# Mutating a minibinder against riboflavin kinase

Riboflavin kinase is the enzyme that phosphorylates riboflavin to make flavin mononucleotide. The site considered here spans helices, strands and loops, and offers a mixture of nonpolar side chains, charged side chains and backbone groups.

Target sequence: MDAEHYVRASPAEVVRLSGVVSSGLGRAHVFMSQKHYQTQFKRVLGVGAWPGTLNVDLPEECLEEYGSLRVSAGLDEGDASTEPEPQRIDGFERDGRSFGGATAFVARISRDEGSWVDCAVLIPDLTRHTQTAEVISGTFLREGLPCEDGDVVQIELS

Starting binder, a helical protein of 88 residues: MSEEEKDLLEFMFRIIRENLEKLKSGELDISNPENRNILLFAAAYYYLAIKYGAPDEEREEILQLIKERFGDKYSKEELYELGKRASQ

Backbone model:
């Protein structure tokens, strides 16, 4: 009957996170600016990434979902889901320094659910975050959404 | 400044110089996202270099490259504040 109006995956297949924008220490753009990472971010995002992250502090209600992403990224034990599909970012060594890998999950992000910006959730191999999602995008999200620390944002992973 | 911070800033300086040097000279259009991202990243370096005490010569080189590509639109103070925001 109305099958032609079904354009996207059902809501049950979409992983959703919601949380509060926060600031980090600003070191991410030093790591993310390197060509090795940017080439891979371009593969994941379709465009080169702003060399920084948006931190999104997750409420307790989201931690089971975020934990599933950590399992899919290989950081925690558990049954990995095939969706959302993890995208691998390989690390490298340069000048005696090791730059770690990460797992990316293609997503979209919004401050008000009517206006979405393409992004990815990034989980570095060496992350200490269990309650904060790091988001990358081709756009500087603080200007693109826009948003500030304390704003609530929504993330939908494909 | 720690040795790790020094190494990272030196690496960042090289990347930013390369990115700016690839842009043609003139008053580039910052409504173009690629140009805007390069400017914002250079401003973030300027902020962090001051915060961590990187050499004056490297900061001045980046300022000159910005001026050559984006014109005299940005004072040092404006770049510092832009970089601080971009580094959040």
């Amino acid at each position: 009957m109305d099958a032609e109006h079904y354009v996207r995956a059902s809501p049950a297949e979409v992983v959703r996170l919601s949380g509060v924008v926060s600031s980090g220490l600003g070191r991410a753009h030093v790591f993310m600016s390197q060509k090795h990472y940017q080439t891979q971010f371009k593969r994941v995002l379709g465009v080169g990434a702003w060399p920084g992250t948006l931190n999104v502090d997750l409420p307790e209600e989201c931690l089971e979902e975020y934990g599933s992403l950590r399992v899919s990224a290989g950081l925690d034990e558990g049954d990995a889901s095939t969706e959302p599909e993890p995208q691998r970012i390989d690390g490298f060594e340069r000048d005696g320094r090791s730059f770690g890998g990460a797992t990316a999950f293609v997503a979209r992000i919004s401050r008000d659910e009517g206006s979405w910006v393409d992004c990815a959730v990034l989980i570095p191999d060496l992350t200490r975050h269990t309650q904060t999602a790091e988001v990358i995008s081709g756009t500087f999200l603080r200007e693109g959404l826009p948003c500030e620390d304390g704003d609530v944002v929504q993330i939908e992973l494909s | 400044m720690s040795e790790e911070e020094k190494d990272l800033l030196e690496f960042m300086f090289r990347i930013i110089r390369e990115n700016l040097e690839k842009l043609k000279s003139g008053e580039l259009d910052i409504s173009n996202p690629e140009n805007r991202n390069i400017l914002l990243f250079a401003a973030a370096y300027y902020y962090l270099a001051i915060k961590y005490g990187a050499p004056d010569e490297e900061r001045e080189e980046i300022l000159q490259l910005i001026k050559e590509r984006f014109g005299d639109k940005y004072s040092k103070e404006e770049l510092y504040e832009l970089g601080k925001r971009a580094s959040q």

All structures and binding outcomes described here came from computation rather than experiment. Each trial mutated the best binder so far, called the baseline, and was compared with it.

## Trial 1: F to L at position 13 and N to Q at position 37

Changing F to L at position 13 and N to Q at position 37 gave a predicted gain. Position 13, in helix 1, had no steady target contact with either side chain. In helix 2, N37 had rested against target W50, whereas the longer Q37 brushed target W50, G138, T139 and F140. Its extra reach may have suited these loops, but neither mutation was tested alone. Both entered the baseline.

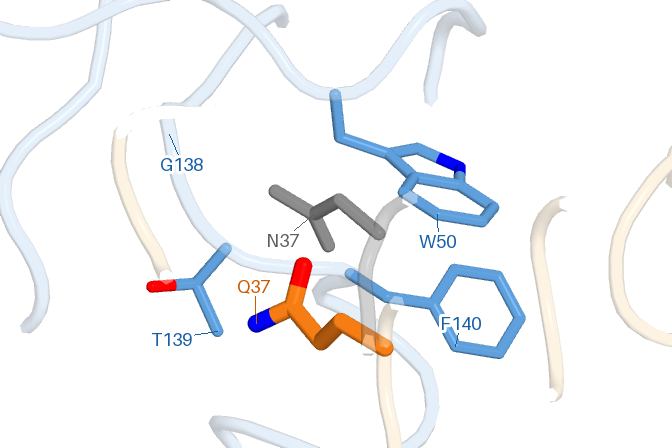
N to Q at position 37, with the old side chain in gray, the new one in orange, and target W50, G138, T139 and F140 in blue. In every panel, a dashed line is a polar contact in that particular model; some don't hold up in repeat predictions, and the text doesn't count them.

## Trial 2: F to H at position 41

Predicted affinity was higher after F to H at position 41. In the baseline, this helix 2 residue lay against target P51. Histidine kept that contact, added packing against target H29 and W50, and hydrogen-bonded to H29, although binder L48 lost its contact with H29. A compact ring able to form hydrogen bonds seemed to suit this partly polar patch. H41 was carried forward.

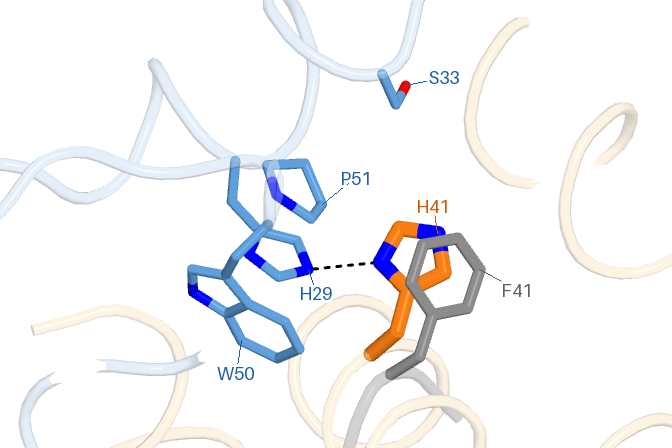
F to H at position 41, with target H29, S33, W50 and P51.

## Trial 3: A to L at position 86

The mutation A to L at position 86 produced a large predicted loss. In helix 4, A86 had made glancing contact with target H29, W50 and F140. The leucine variant could not be placed reliably on the target, so its contacts offered no explanation. Alanine was retained.

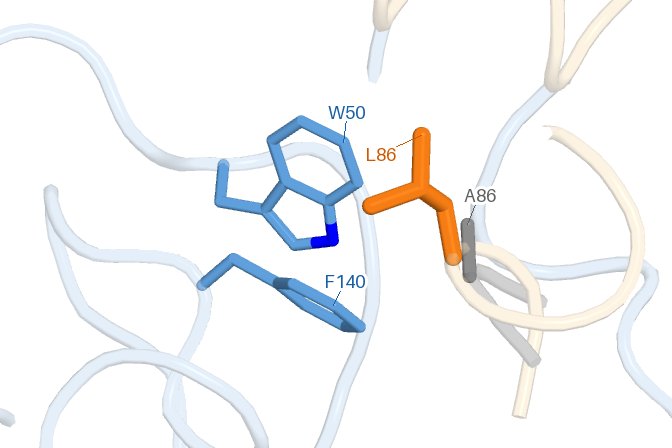
A to L at position 86, beside target W50 and F140.

## Trial 4: A to M at position 86

For A to M at position 86, the predicted effect was strongly negative. Methionine is unbranched and more flexible than leucine, yet it too gave no trustworthy binding arrangement. The two results suggested that alanine's methyl group was easier to accommodate beside target W50 and F140. The baseline was unchanged.

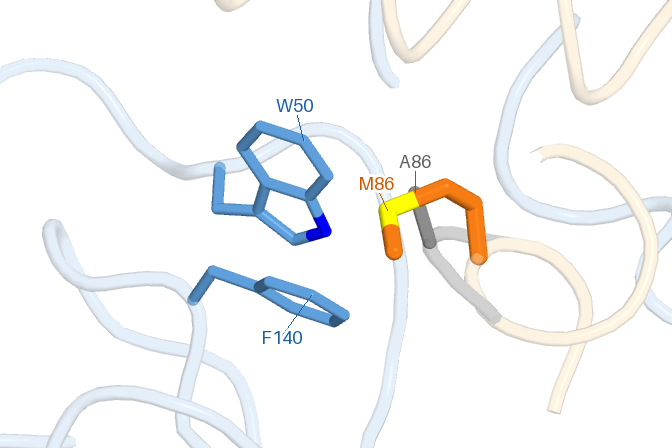
A to M at position 86, beside target W50 and F140.

## Trial 5: S to Y at position 87

Changing S to Y at position 87 was predicted to destabilize the complex greatly. The serine, in helix 4, had only grazed target G26. Tyrosine packed against target G26 and H29 and hydrogen-bonded to the G26 backbone.

Elsewhere, however, binder H41 lost its hydrogen bond to target H29, while binder Q37 and L48 lost their packing against target W50 and G26, respectively. Binder R14 also approached the like-charged target R94. The bulky ring may have made its own contacts at the expense of the wider fit. It was not kept.

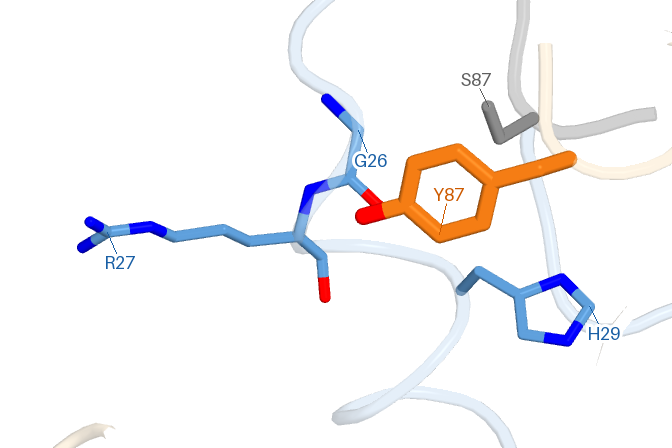
S to Y at position 87, with target G26, R27 and H29.

## Trial 6: I to Y at position 15

Predicted affinity was far lower with I to Y at position 15. This helix 1 isoleucine had packed against target V30 and Q34, and tyrosine kept only Q34. Binder F11 and M12 both lost contact with target F31, and binder N19 lost its hydrogen bond to target S33. The longer aromatic side chain probably disturbed the seating of the helix, and I15 stayed.

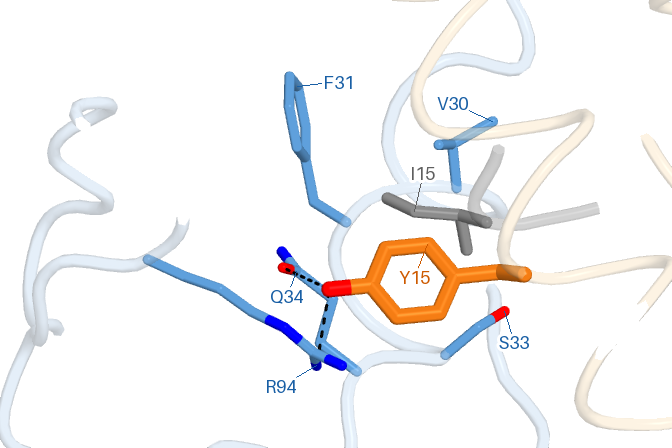
I to Y at position 15, with target V30, F31, S33, Q34 and R94.

## Trial 7: A to M at position 54 and Y to P at position 74

Together, A to M at position 54 and Y to P at position 74 caused a large predicted loss. Neither loop position made steady target contact before or after, yet the contacts of helix 1 changed. Binder F11 and M12 traded target F31 for Q34 and H29, respectively. Binder D7 lost a backbone hydrogen bond with target R97, while binder E5 gained a salt bridge to target R27.

An indirect effect on the fold was plausible, since methionine adds bulk and proline restricts the backbone, but the contacts did not identify the cause. Both mutations were discarded.

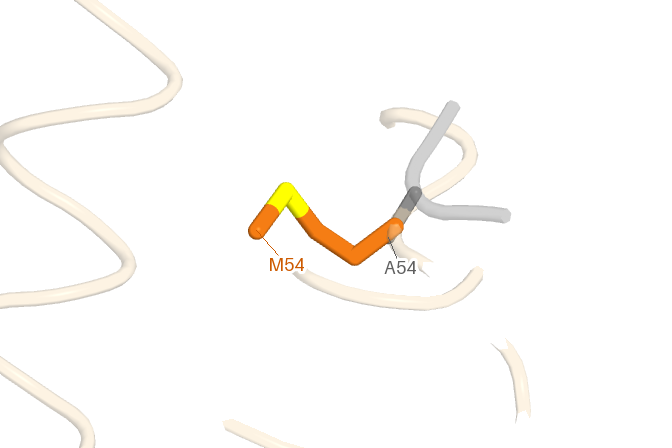
A to M at position 54, with no target residue near enough to be drawn.

## Trial 8: F to N at position 11 and R to Q at position 85

The predicted effect of F to N at position 11 with R to Q at position 85 was strongly negative. In helix 1, F11 had nestled among target F31, R94, R97 and F99, whereas the small, polar asparagine packed only against target V30. In helix 4, position 85 skimmed target F140 and R142 in both forms.

Binder M12 lost contact with target F31, and binder R14 lost its salt bridge to target D95, although binder D7 gained one to target R97. Removal of the aromatic ring was a likely cause, but the pairing left this unproven. Neither mutation was kept.

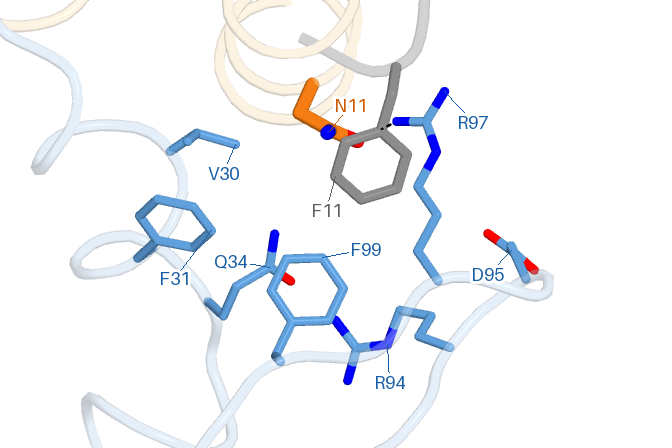
F to N at position 11, with target V30, F31, R94, R97 and F99 among the surrounding residues.

## Trial 9: H to W at position 41 and Q to Y at position 88

Combining H to W at position 41 with Q to Y at position 88 lowered predicted affinity. Tryptophan still packed against target H29 and W50 and made a backbone hydrogen bond with H29, but lost target P51. At the binder's C terminus, Q88 had lain against target R142 and bonded backbone to backbone with target G24. Tyrosine instead packed against target S23 and made a backbone hydrogen bond with R142. Either enlargement could have impaired the fit, and the baseline stood.

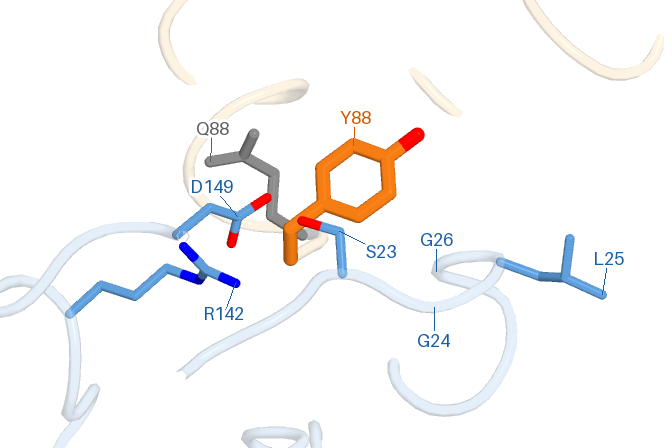
Q to Y at position 88, with target S23, G24, L25, G26, R142 and D149.

## Trial 10: Y to Q at position 45

The mutation Y to Q at position 45 was predicted to stabilize the complex. The helix 2 tyrosine had packed against target H29 and V30, while glutamine made only faint contact with H29. Binder Q37 gained a hydrogen bond to the backbone of target G138. Against this, binder Q88 lost its bond to target G24, and binder R14 neared the positive target R94. A slimmer side chain may have let helix 2 settle better, though the contacts were mixed. Q45 joined the baseline.

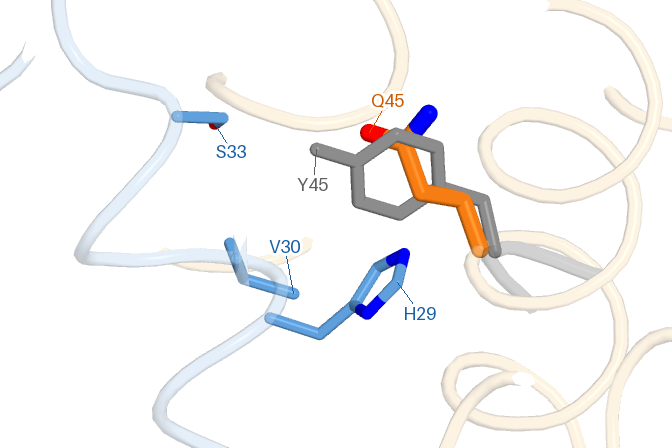
Y to Q at position 45, with target H29, V30 and S33.

## Trial 11: M to Y at position 12

A predicted loss followed M to Y at position 12. From helix 1, methionine had contacted target R27, V30 and F31. Tyrosine added a hydrogen bond to R27 but gave up V30. Binder F11, L48 and Y52 also lost packing against target R94, G26 and R27, respectively. The flexible methionine apparently followed this surface better than a rigid ring, and it was retained.

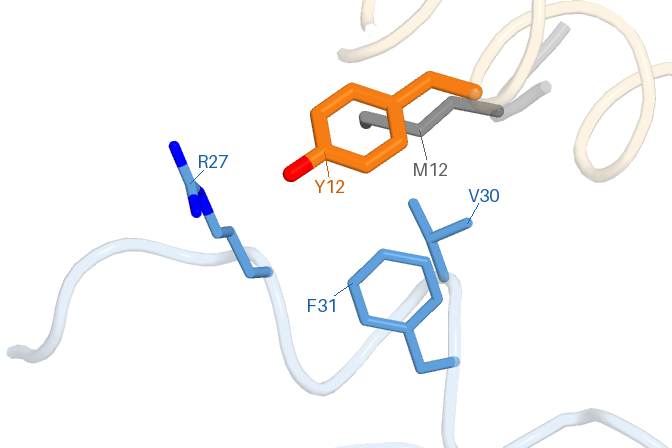
M to Y at position 12, with target R27, V30 and F31.

## Trial 12: A to F at position 86

With A to F at position 86, the predicted effect was negative. Alanine now rested against target W50, and phenylalanine extended this packing to target F140 and E143. Binder S87 and Q88 gained hydrogen bonds, but binder Q37 lost its bond to the F140 backbone and binder L40 lost its packing there. The ring may have competed with helix 2 for this patch. The loss was milder than with leucine or methionine, although against a different baseline, so size alone seemed an incomplete explanation. A86 stayed.

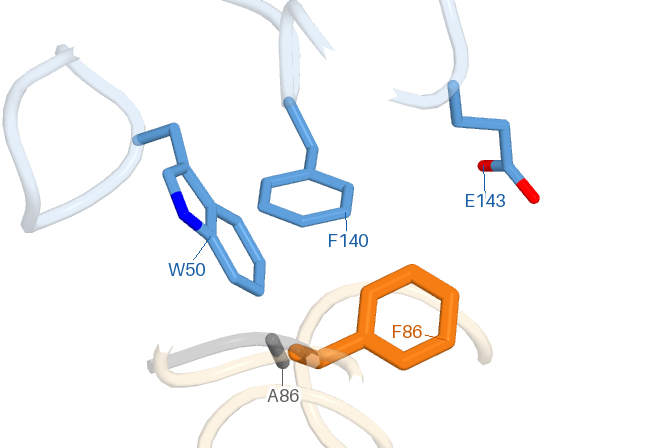
A to F at position 86, with target W50, F140 and E143.

## Trial 13: N to L at position 19 and R to Y at position 36

Predicted affinity was much lower after N to L at position 19 and R to Y at position 36. In helix 1, N19 had hydrogen-bonded to target S33, whereas leucine made no lasting contact. In helix 2, R36 had formed a salt bridge with target E143, which the neutral tyrosine scarcely reached. Each mutation removed a polar interaction, so either or both could have been responsible. Neither was adopted.

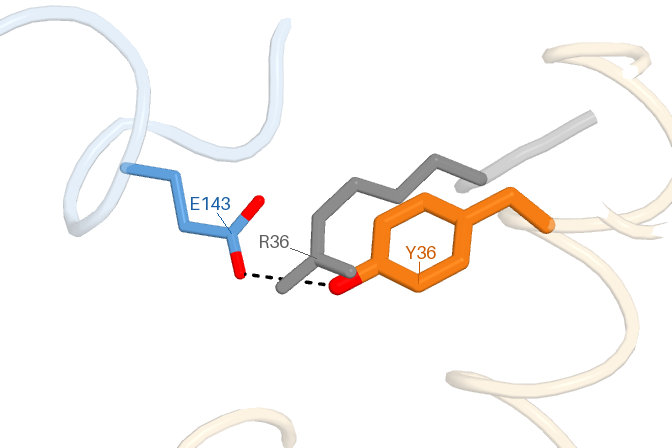
R to Y at position 36, beside target E143.

## Trial 14: L to E at position 8 and N to Q at position 19

The helix 1 mutations L to E at position 8 and N to Q at position 19 were predicted to destabilize the complex severely. L8 had lightly touched target R27, F31 and R97, and glutamate formed a salt bridge with R27. Where N19 had hydrogen-bonded to target S33, glutamine packed against it and bonded to its backbone. These seemingly favorable contacts did not explain the loss, and the pair was dropped.

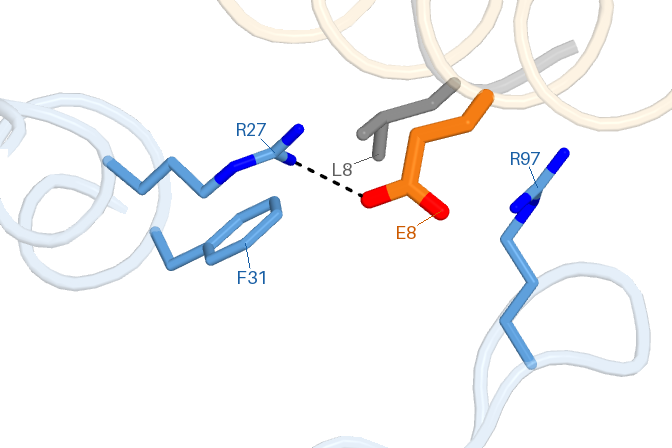
L to E at position 8, with target R27, F31 and R97.

## Trial 15: L to R at position 8 and R to K at position 69

Changing L to R at position 8 and R to K at position 69 had a positive predicted effect. Of leucine's light contacts, R8 kept only target R97. Position 69, in helix 3, had no steady target contact in either form.

Elsewhere, binder N19 and K22 gained hydrogen bonds to the backbones of target V30 and S33, and binder L48 gained packing against V30. Binder F11 and I15 lost contact with target R94 and Q34, respectively. The benefit may have come from this rearrangement, but could not be assigned to one mutation. Both were kept.

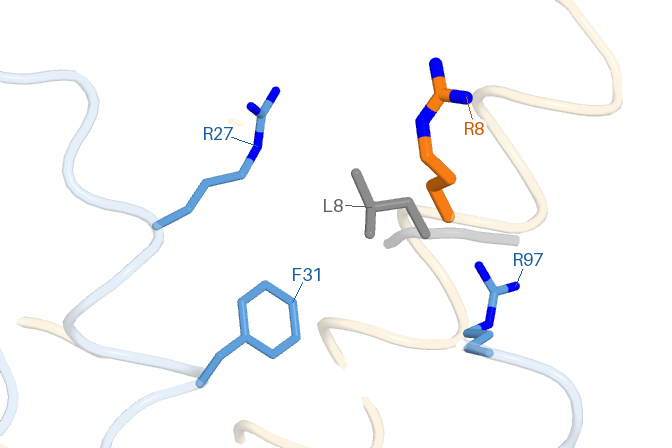
L to R at position 8, with target R27, F31 and R97.

## The resulting design

Trial 15 gave the best design overall, carrying the new residues R8, L13, Q37, H41, Q45 and K69. Its interface was modelled with confidence, and its predicted affinity was far higher than that of the starting binder.

Final sequence: MSEEEKDRLEFMLRIIRENLEKLKSGELDISNPENRQILLHAAAQYYLAIKYGAPDEEREEILQLIKEKFGDKYSKEELYELGKRASQ

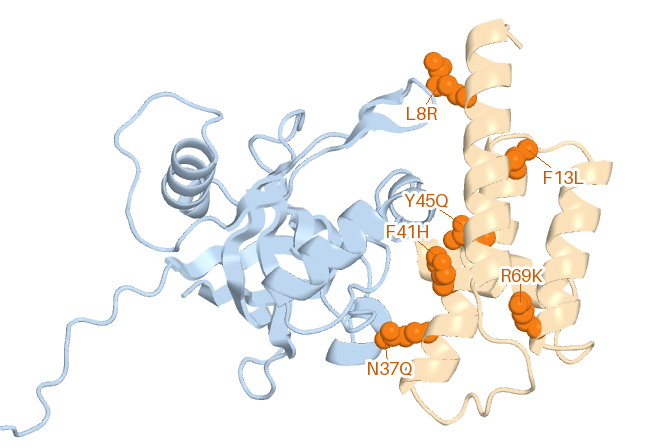
The whole final complex, with the target in pale blue, the binder in pale orange and side chains that differ from the start as orange spheres.

## What this target wants from a binder

On helix 1, the predictions favored a nonpolar face over target V30, F31 and F99, made of aromatic F11, flexible M12 and branched I15. Around it, binder D7, R14 and E18 paired with the opposite charges of target R97, D95 and R94, while binder N19 and K22 bonded to the target backbone.

On helix 2, they favored a compact polar ring at position 41, beside target W50 and P51, and glutamine over tyrosine at position 45. The best model also had a positive R36 opposite target E143, a Q37 amide reaching the backbone of target G138 and F140, and a nonpolar L40 against target W50 and F140. On helix 4, the small A86 and S87 were preferred to every replacement tried.

The predictions argued against tyrosine at positions 12, 15 and 87, and against enlarging position 86. Less certainly, because the mutations came in pairs, they disfavored removing the F11 ring, replacing N19 or R36, and altering loop positions 54 and 74. A new hydrogen bond or salt bridge was not enough for a predicted gain, so each should be weighed against the contacts lost across the rest of the interface.